The target was a bacterial thioesterase of the PaaI family. Its site for the binder, a 113-residue nanobody, comprised the end of a helix, a neighbouring strand and the surrounding loops.

Target sequence: MDKQALQAHFEQVLADAEPEFGKFFLARFYGLDIEYVGERCRVTLPIREHTLNPVGKLHGGVLATALDVSMGHLIHHVTGQGGSTVEMKIQYLRPADSGRIVCEACFLKQGRSLAFMESRATNEDGKLIAVATATWAMPKPQG

Starting nanobody: EVQLVESGGGVVQPGGSLRLSCVASRIIFSLYMMAWYRQTPGNQRDWLATINAIGITDYADSVKGRFTVSRDNAKNTVYLQMNSLRPEDTALYYCRDVISNYWGQGTLVTVSS

The two are predicted to dock like this:
Amino acid sequence: MDKQALQAHFEQVLADAEPEFGKFFLARFYGLDIEYVGERCRVTLPIREHTLNPVGKLHGGVLATALDVSMGHLIHHVTGQGGSTVEMKIQYLRPADSGRIVCEACFLKQGRSLAFMESRATNEDGKLIAVATATWAMPKPQG
Amino acid sequence: EVQLVESGGGVVQPGGSLRLSCVASRIIFSLYMMAWYRQTPGNQRDWLATINAIGITDYADSVKGRFTVSRDNAKNTVYLQMNSLRPEDTALYYCRDVISNYWGQGTLVTVSS
């Protein structure tokens, strides 16, 4: 691990991060690129040395963060507000150790105050890395 | 369950304009993001535009600059203003409640060649 480069990255993130959608510390630190395509939110996660687990594969918790961020940012995109994760289940289907992972979120179904969502993570070859399903508490409409 | 009814379709000359409307009724849940799609026979529905709960819009490249989506929340209505119409815009146009995954029945737009 290049500790000097990681220190510089950490300091840049501290300088740039804001407590806002798209700009918060974890998004900056993991280098997440967040974009919206049609009805979906796409989060691109670059695999870097500080995102690896002890056996040299993308850390499941880092991938979970990207999946959760993709769903939460889709809710913000749709509502102008934030939702809350009630539960999330992840199936990890293929390891990854380099390149970029794309997490793409969509809605499955809305209930009265809940939304049911999915996010699918794929590598640069289009192979499915993980799938998350989740229940989210929706924000109250602004009155 | 929400009902979505599109209207305003018809026959128009190339270069012409149409304004489509989508009226939502039987709203049990809040309307958040609404979308417009179109479909030609034998093909999947193509996304055109979205508008979220606070009026932020997005467009497919094929219609950007020609189509404008808007909403009137007091009337539970979403509009699609279509300008500079081309024969390839001929299709059945649908509105959709994105979060609840409900669709309207569609309104036909024909741009005569």

All structures were computed, and all outcomes came from comparing predicted interfaces rather than from measurement. Numbering is sequential along each chain, not by an antibody scheme.

At the start, the nanobody's CDR1 reached from the target helix to target Gln110 and Pro141, while CDR2 hydrogen-bonded to the backbone of target His77 and Val78. In CDR3, Ile99 lay against target Phe107 and Gln110, and Arg96 formed a salt bridge with target Glu39. A script made each variant by mutating the incumbent, the best nanobody so far.

Placed together in the starting design, p.Ser30Phe and p.Ser100Gly shifted predicted binding favorably. In CDR1, Phe30 rested on target Pro141 as serine had, offering the proline a broader nonpolar face. CDR3 position 100 still only grazed target Gln110, while binder Phe29 left target Gln110 and Gly111 and gained Pro141. Neither mutation could be credited alone, and both were carried forward.

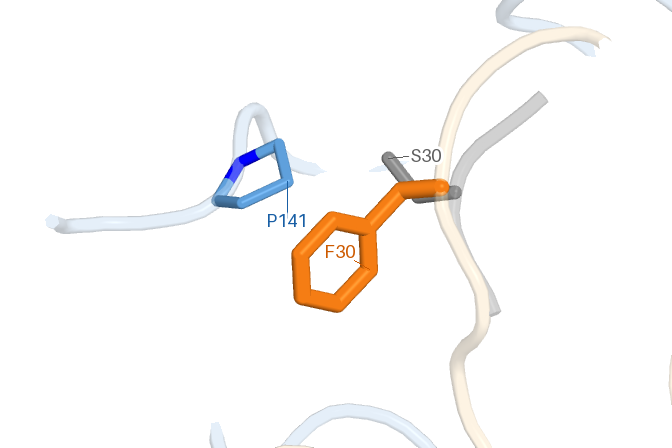
The p.Ser30Phe mutation beside target Pro141, with the old side chain gray, the new one orange and the target blue. Here and below, any dashes link polar atoms that lie close in one sampled model; some don't hold up in repeat predictions, and the text doesn't count them.

In the variant with p.Phe29His and p.Ile99Val, modelled recognition was greatly improved over the incumbent. Binder Phe29 had lain against target Arg112, Ser113 and Pro141, whereas His29 met target Gln110 with a hydrogen bond that a phenyl ring cannot supply. The smaller Val99 kept isoleucine's contacts with target Val78, Phe107 and Gln110. The new bond, an easier fit or both may have helped, and this variant became the incumbent.

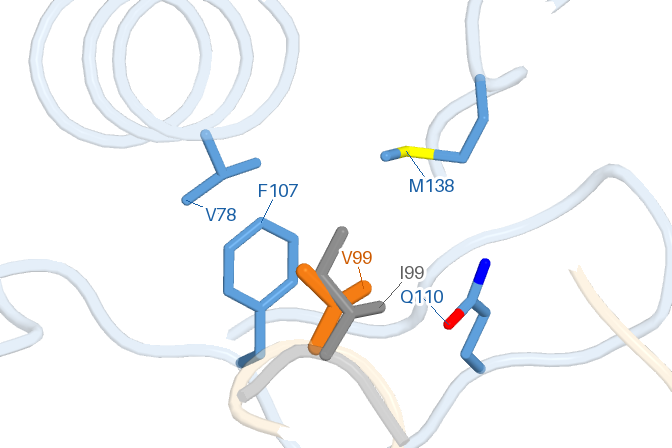
The p.Ile99Val mutation among target Val78, Phe107, Gln110 and Met138.

With p.Asn52Trp and p.Val98Lys in place, predicted engagement was far worse than the incumbent's. Asn52 in CDR2 had hydrogen-bonded to the backbone of target His77, and Val98 in CDR3 had touched target Glu39. The variant could not be placed reliably, so there was no evidence that lysine paired with the glutamate, and crowding by tryptophan remained a guess. Both were discarded.

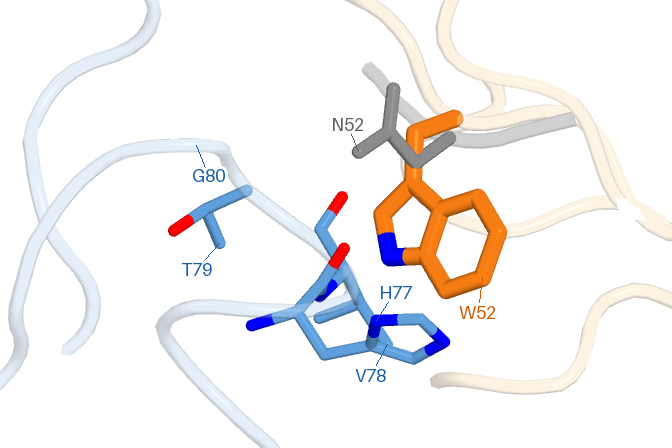
The p.Asn52Trp mutation, overlaid on the incumbent's pose, near target His77, Val78, Thr79 and Gly80.

Introduced into the incumbent, p.Leu31Tyr left predicted binding about where it was. Neither side chain at this CDR1 position made steady contact with the target, which probably explained the indifference. Leucine stayed.

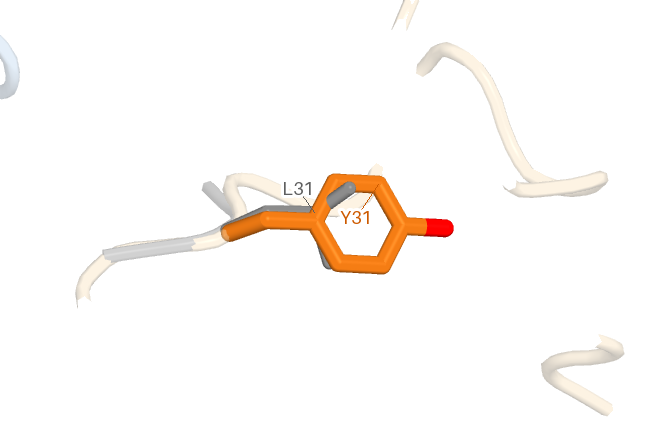
The p.Leu31Tyr mutation, with no target residue near enough to draw.

In the p.Val99Phe variant, computed recognition was much poorer than in the incumbent. Binder Val99 had fitted against target Val78, Phe107 and Gln110, and with phenylalanine no dependable binding arrangement emerged. The ring was presumably too large for this space between helix and strand, despite its suitably nonpolar character. Valine was retained.

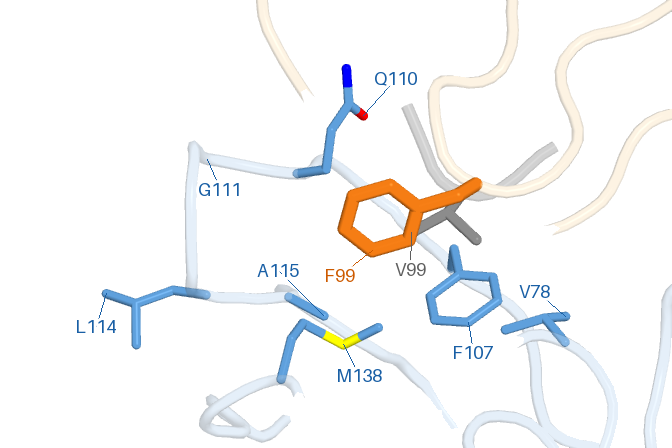
The p.Val99Phe mutation with target residues including Val78, Phe107, Gln110 and Met138.

Together, p.Tyr32Gln and p.Val99Leu shifted predicted binding sharply for the worse. Tyr32 in CDR1 had spanned target Val78, Thr79, Gln110 and Met138 and hydrogen-bonded to the backbone of Pro139. Glutamine lacks that broad ring, and leucine added bulk at binder position 99. The modelled complex was too uncertain to show new contacts, and neither mutation was kept.

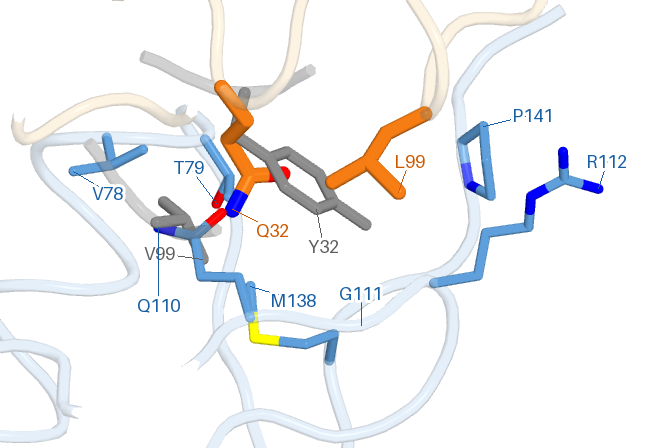
The p.Tyr32Gln and p.Val99Leu mutations with target residues including Val78, Thr79, Gln110 and Met138.

With p.Phe30Tyr and p.Val99Leu in place, the target was predicted to be engaged worse than by the incumbent. Like the incumbent's Phe30, Tyr30 touched target Pro141 and made a backbone hydrogen bond to target Gln110. Leu99 kept valine's partners, but binder Tyr32 lost contact with Gln110. The longer leucine may have nudged the packing, although the added hydroxyl could not be excluded. The incumbent stood.

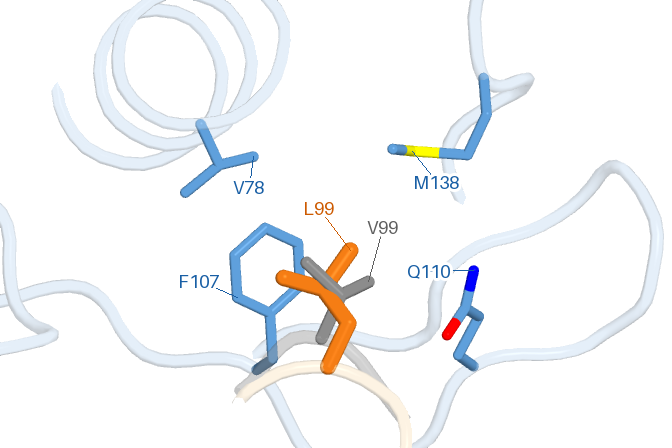
The p.Val99Leu mutation among target Val78, Phe107, Gln110 and Met138.

In the p.Asn101Gln variant, modelled recognition was improved over the incumbent. Asn101 in CDR3 had only brushed target Leu108, while glutamine, one methylene longer, also came within reach of target Glu39 and Phe107. Such faint contacts did not clearly explain the gain. Gln101 was carried forward.

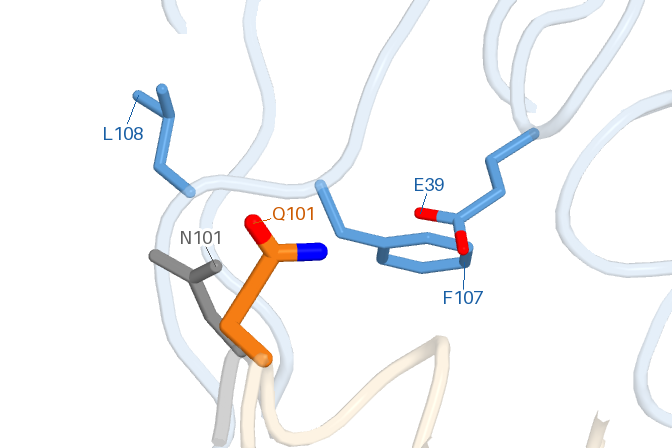
The p.Asn101Gln mutation near target Glu39, Phe107 and Leu108.

Placed in this new incumbent, p.Phe30Ser and p.Gly100Thr caused a large unfavorable shift in predicted binding. Binder Phe30 and Gly100 had both hydrogen-bonded to target Gln110 through their backbones. Ser30 still touched target Pro141 and Thr100 lay against Gln110, but both bonds vanished, as did the one from binder His29. Losing three bonds to one residue plausibly accounted for the drop, and the pair was rejected.

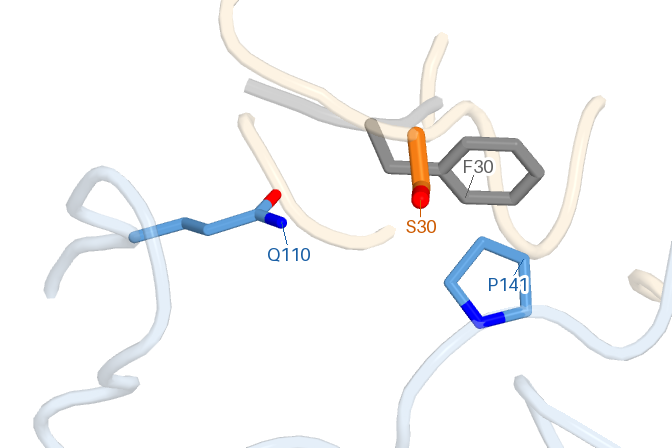
The p.Phe30Ser mutation beside target Gln110 and Pro141.

With p.Phe30His and p.Asn52Trp in place, computed engagement was far worse than the incumbent's. No trustworthy pose showed what became of the contacts of binder position 30 with target Gln110 and Pro141, or of position 52 with target His77 and Val78. Both variants containing Trp52 had fared badly, suggesting little room at the helix end, but neither tested it alone. The incumbent was unchanged.

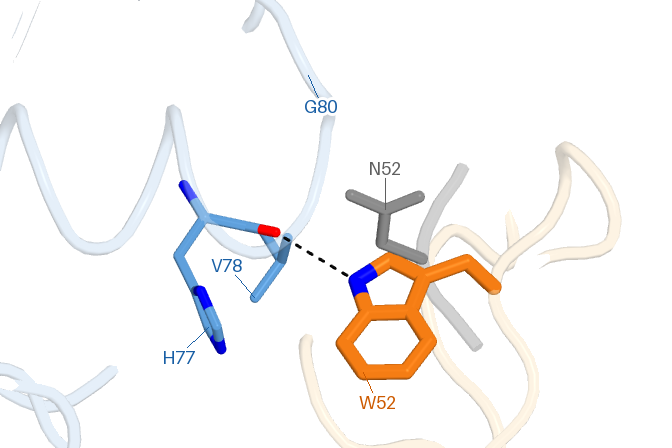
The p.Asn52Trp mutation near target His77, Val78 and Gly80.

In the variant with p.Phe30Val and p.Gly100Leu, predicted recognition was much poorer than in the incumbent. Binder Val30 touched target Pro141 and Leu100 touched target Gln110, but both backbone bonds to Gln110 were lost, and binder His29 lost its bond and packing there too. A side chain at position 100 may have obstructed an approach that glycine allowed. Both mutations were dropped.

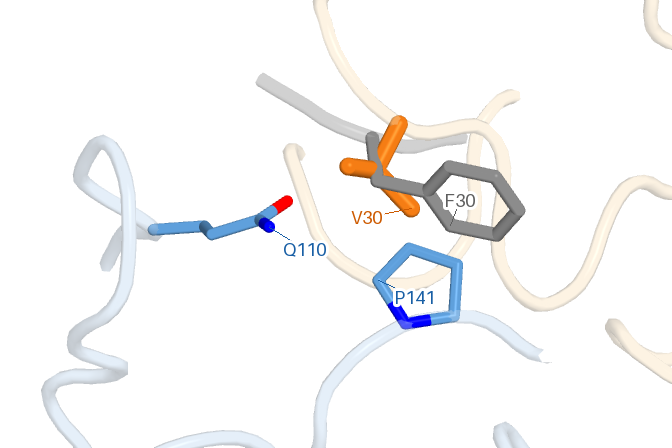
The p.Phe30Val mutation beside target Gln110 and Pro141.

Introduced together, p.Phe30Glu and p.Tyr32Phe left predicted binding roughly where it was. Binder Glu30 preserved the backbone bond to target Gln110 and the contact with Pro141. Binder Phe32 still covered target Val78, Thr79 and Met138, though it lost contact with Gln110 and, lacking a hydroxyl, the bond to Pro139. The ring therefore seemed more important than the hydroxyl, unless the mutations offset each other. Neither was adopted.

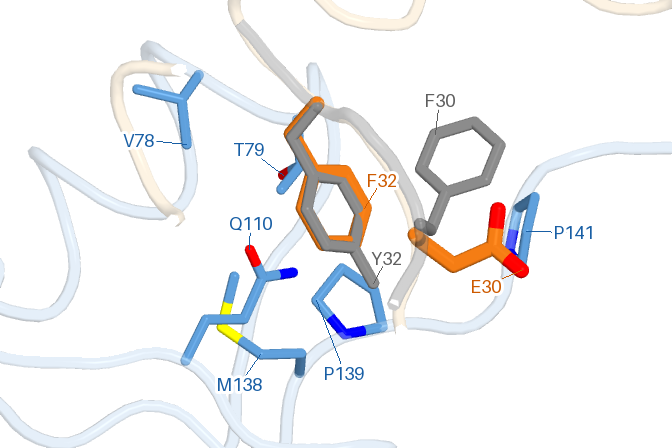
The p.Tyr32Phe and p.Phe30Glu mutations with target Val78, Thr79, Gln110, Met138, Pro139 and Pro141.

With p.Phe30Ser alone, the target was predicted to be engaged about as well as by the incumbent. Serine kept the contact with target Pro141 and the backbone bond to target Gln110, which needs no particular side chain. This pointed to Thr100 as the damaging change in the earlier Ser30 and Thr100 pair, and hinted that Gly100 had mattered in the first variant. Phe30 stayed.

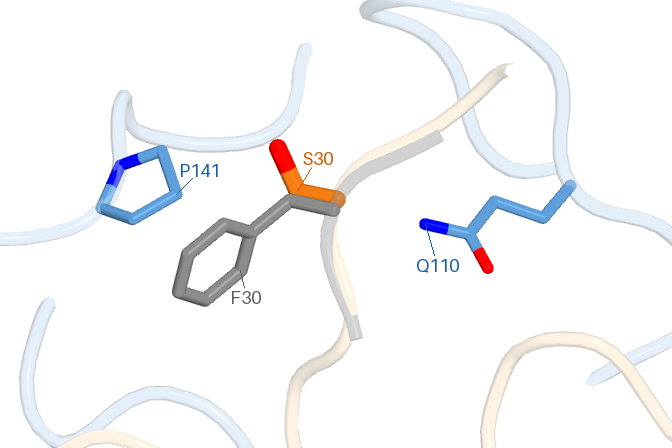
The p.Phe30Ser mutation with target Gln110 and Pro141.

In the variant with p.Gly100Ile and p.Gln101Trp, modelled recognition was far poorer than in the incumbent. Two bulky CDR3 residues replaced the glycine bonded to target Gln110 and the glutamine skirting target Glu39, Phe107 and Leu108. No reliable pose resulted. This fitted a preference for glycine at binder position 100, although tryptophan may have contributed, and the pair was set aside.

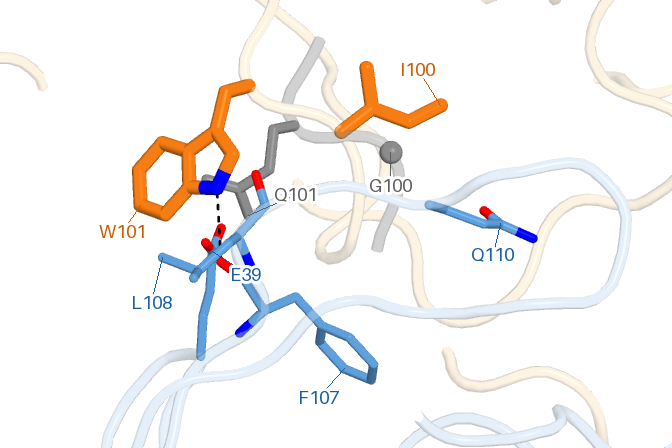
The p.Gln101Trp and p.Gly100Ile mutations near target Glu39, Phe107, Leu108 and Gln110.

Placed in the incumbent, p.Tyr32Asp and p.Asp97Gly shifted predicted binding very unfavorably. Binder Asp32 only grazed target Val78 and Gln110, and binder His29 and Phe30 lost their bonds to Gln110. A short, charged side chain probably suited tyrosine's largely nonpolar patch poorly. Gly97 gave up only a faint contact with Gln110 but could have loosened CDR3, so the cause was not isolated. Neither was kept.

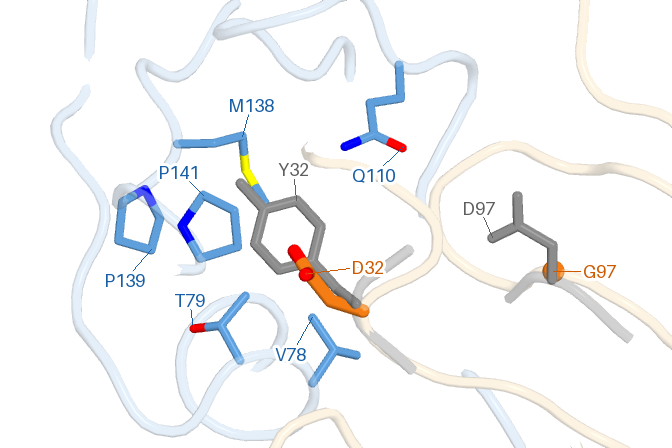
The p.Tyr32Asp and p.Asp97Gly mutations with target Val78, Thr79, Gln110, Met138, Pro139 and Pro141.

With p.Ile28Asn in place, computed engagement was about equal to the incumbent's. Both side chains at this CDR1 position merely brushed target Arg112, so polarity apparently mattered little there. Isoleucine remained.

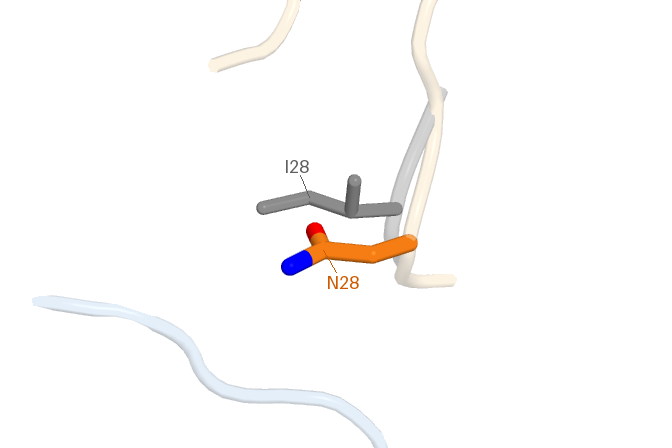
The p.Ile28Asn mutation, with no target residue near enough to draw.

The best design overall carried p.Phe29His, p.Ser30Phe, p.Ile99Val, p.Ser100Gly and p.Asn101Gln. Its interface was confidently modelled, and its predicted binding was far better than the starting nanobody's.

Final nanobody: EVQLVESGGGVVQPGGSLRLSCVASRIIHFLYMMAWYRQTPGNQRDWLATINAIGITDYADSVKGRFTVSRDNAKNTVYLQMNSLRPEDTALYYCRDVVGQYWGQGTLVTVSS

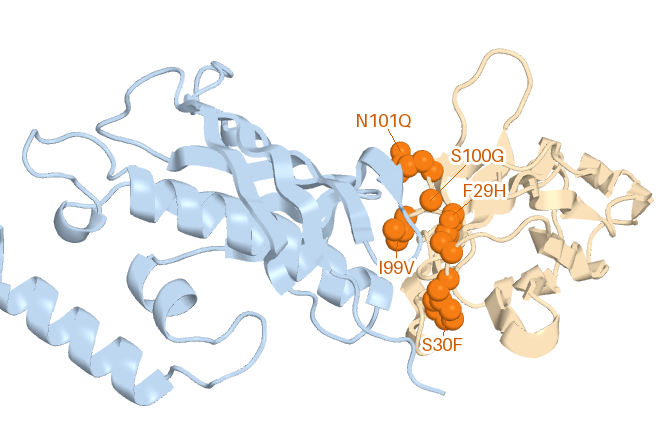
The whole final complex, with the target pale blue, the binder pale orange and the side chains that differ from the start as orange spheres.

The predictions favored a binder that surrounded target Gln110 with hydrogen bonds, from His29 and from the backbones of positions 30 and 100. They also favored glycine at binder position 100, a compact valine at 99 against target Val78 and Phe107, an aromatic ring at 32 over target Val78, Thr79 and Met138, and glutamine over asparagine at 101. Binder Asn52 and Ala53 held the helix end, and binder Tyr37 and Arg96 held target Glu39, although of these four only Asn52 was ever mutated. Binder positions 28 and 31 tolerated the changes tried, and position 30 did not require a ring. The predictions argued against phenylalanine at 99 and threonine at 100 and, less certainly because the mutations came in pairs, against other side chains at 100, leucine at 99, tryptophan at 52 and loss of the ring at 32.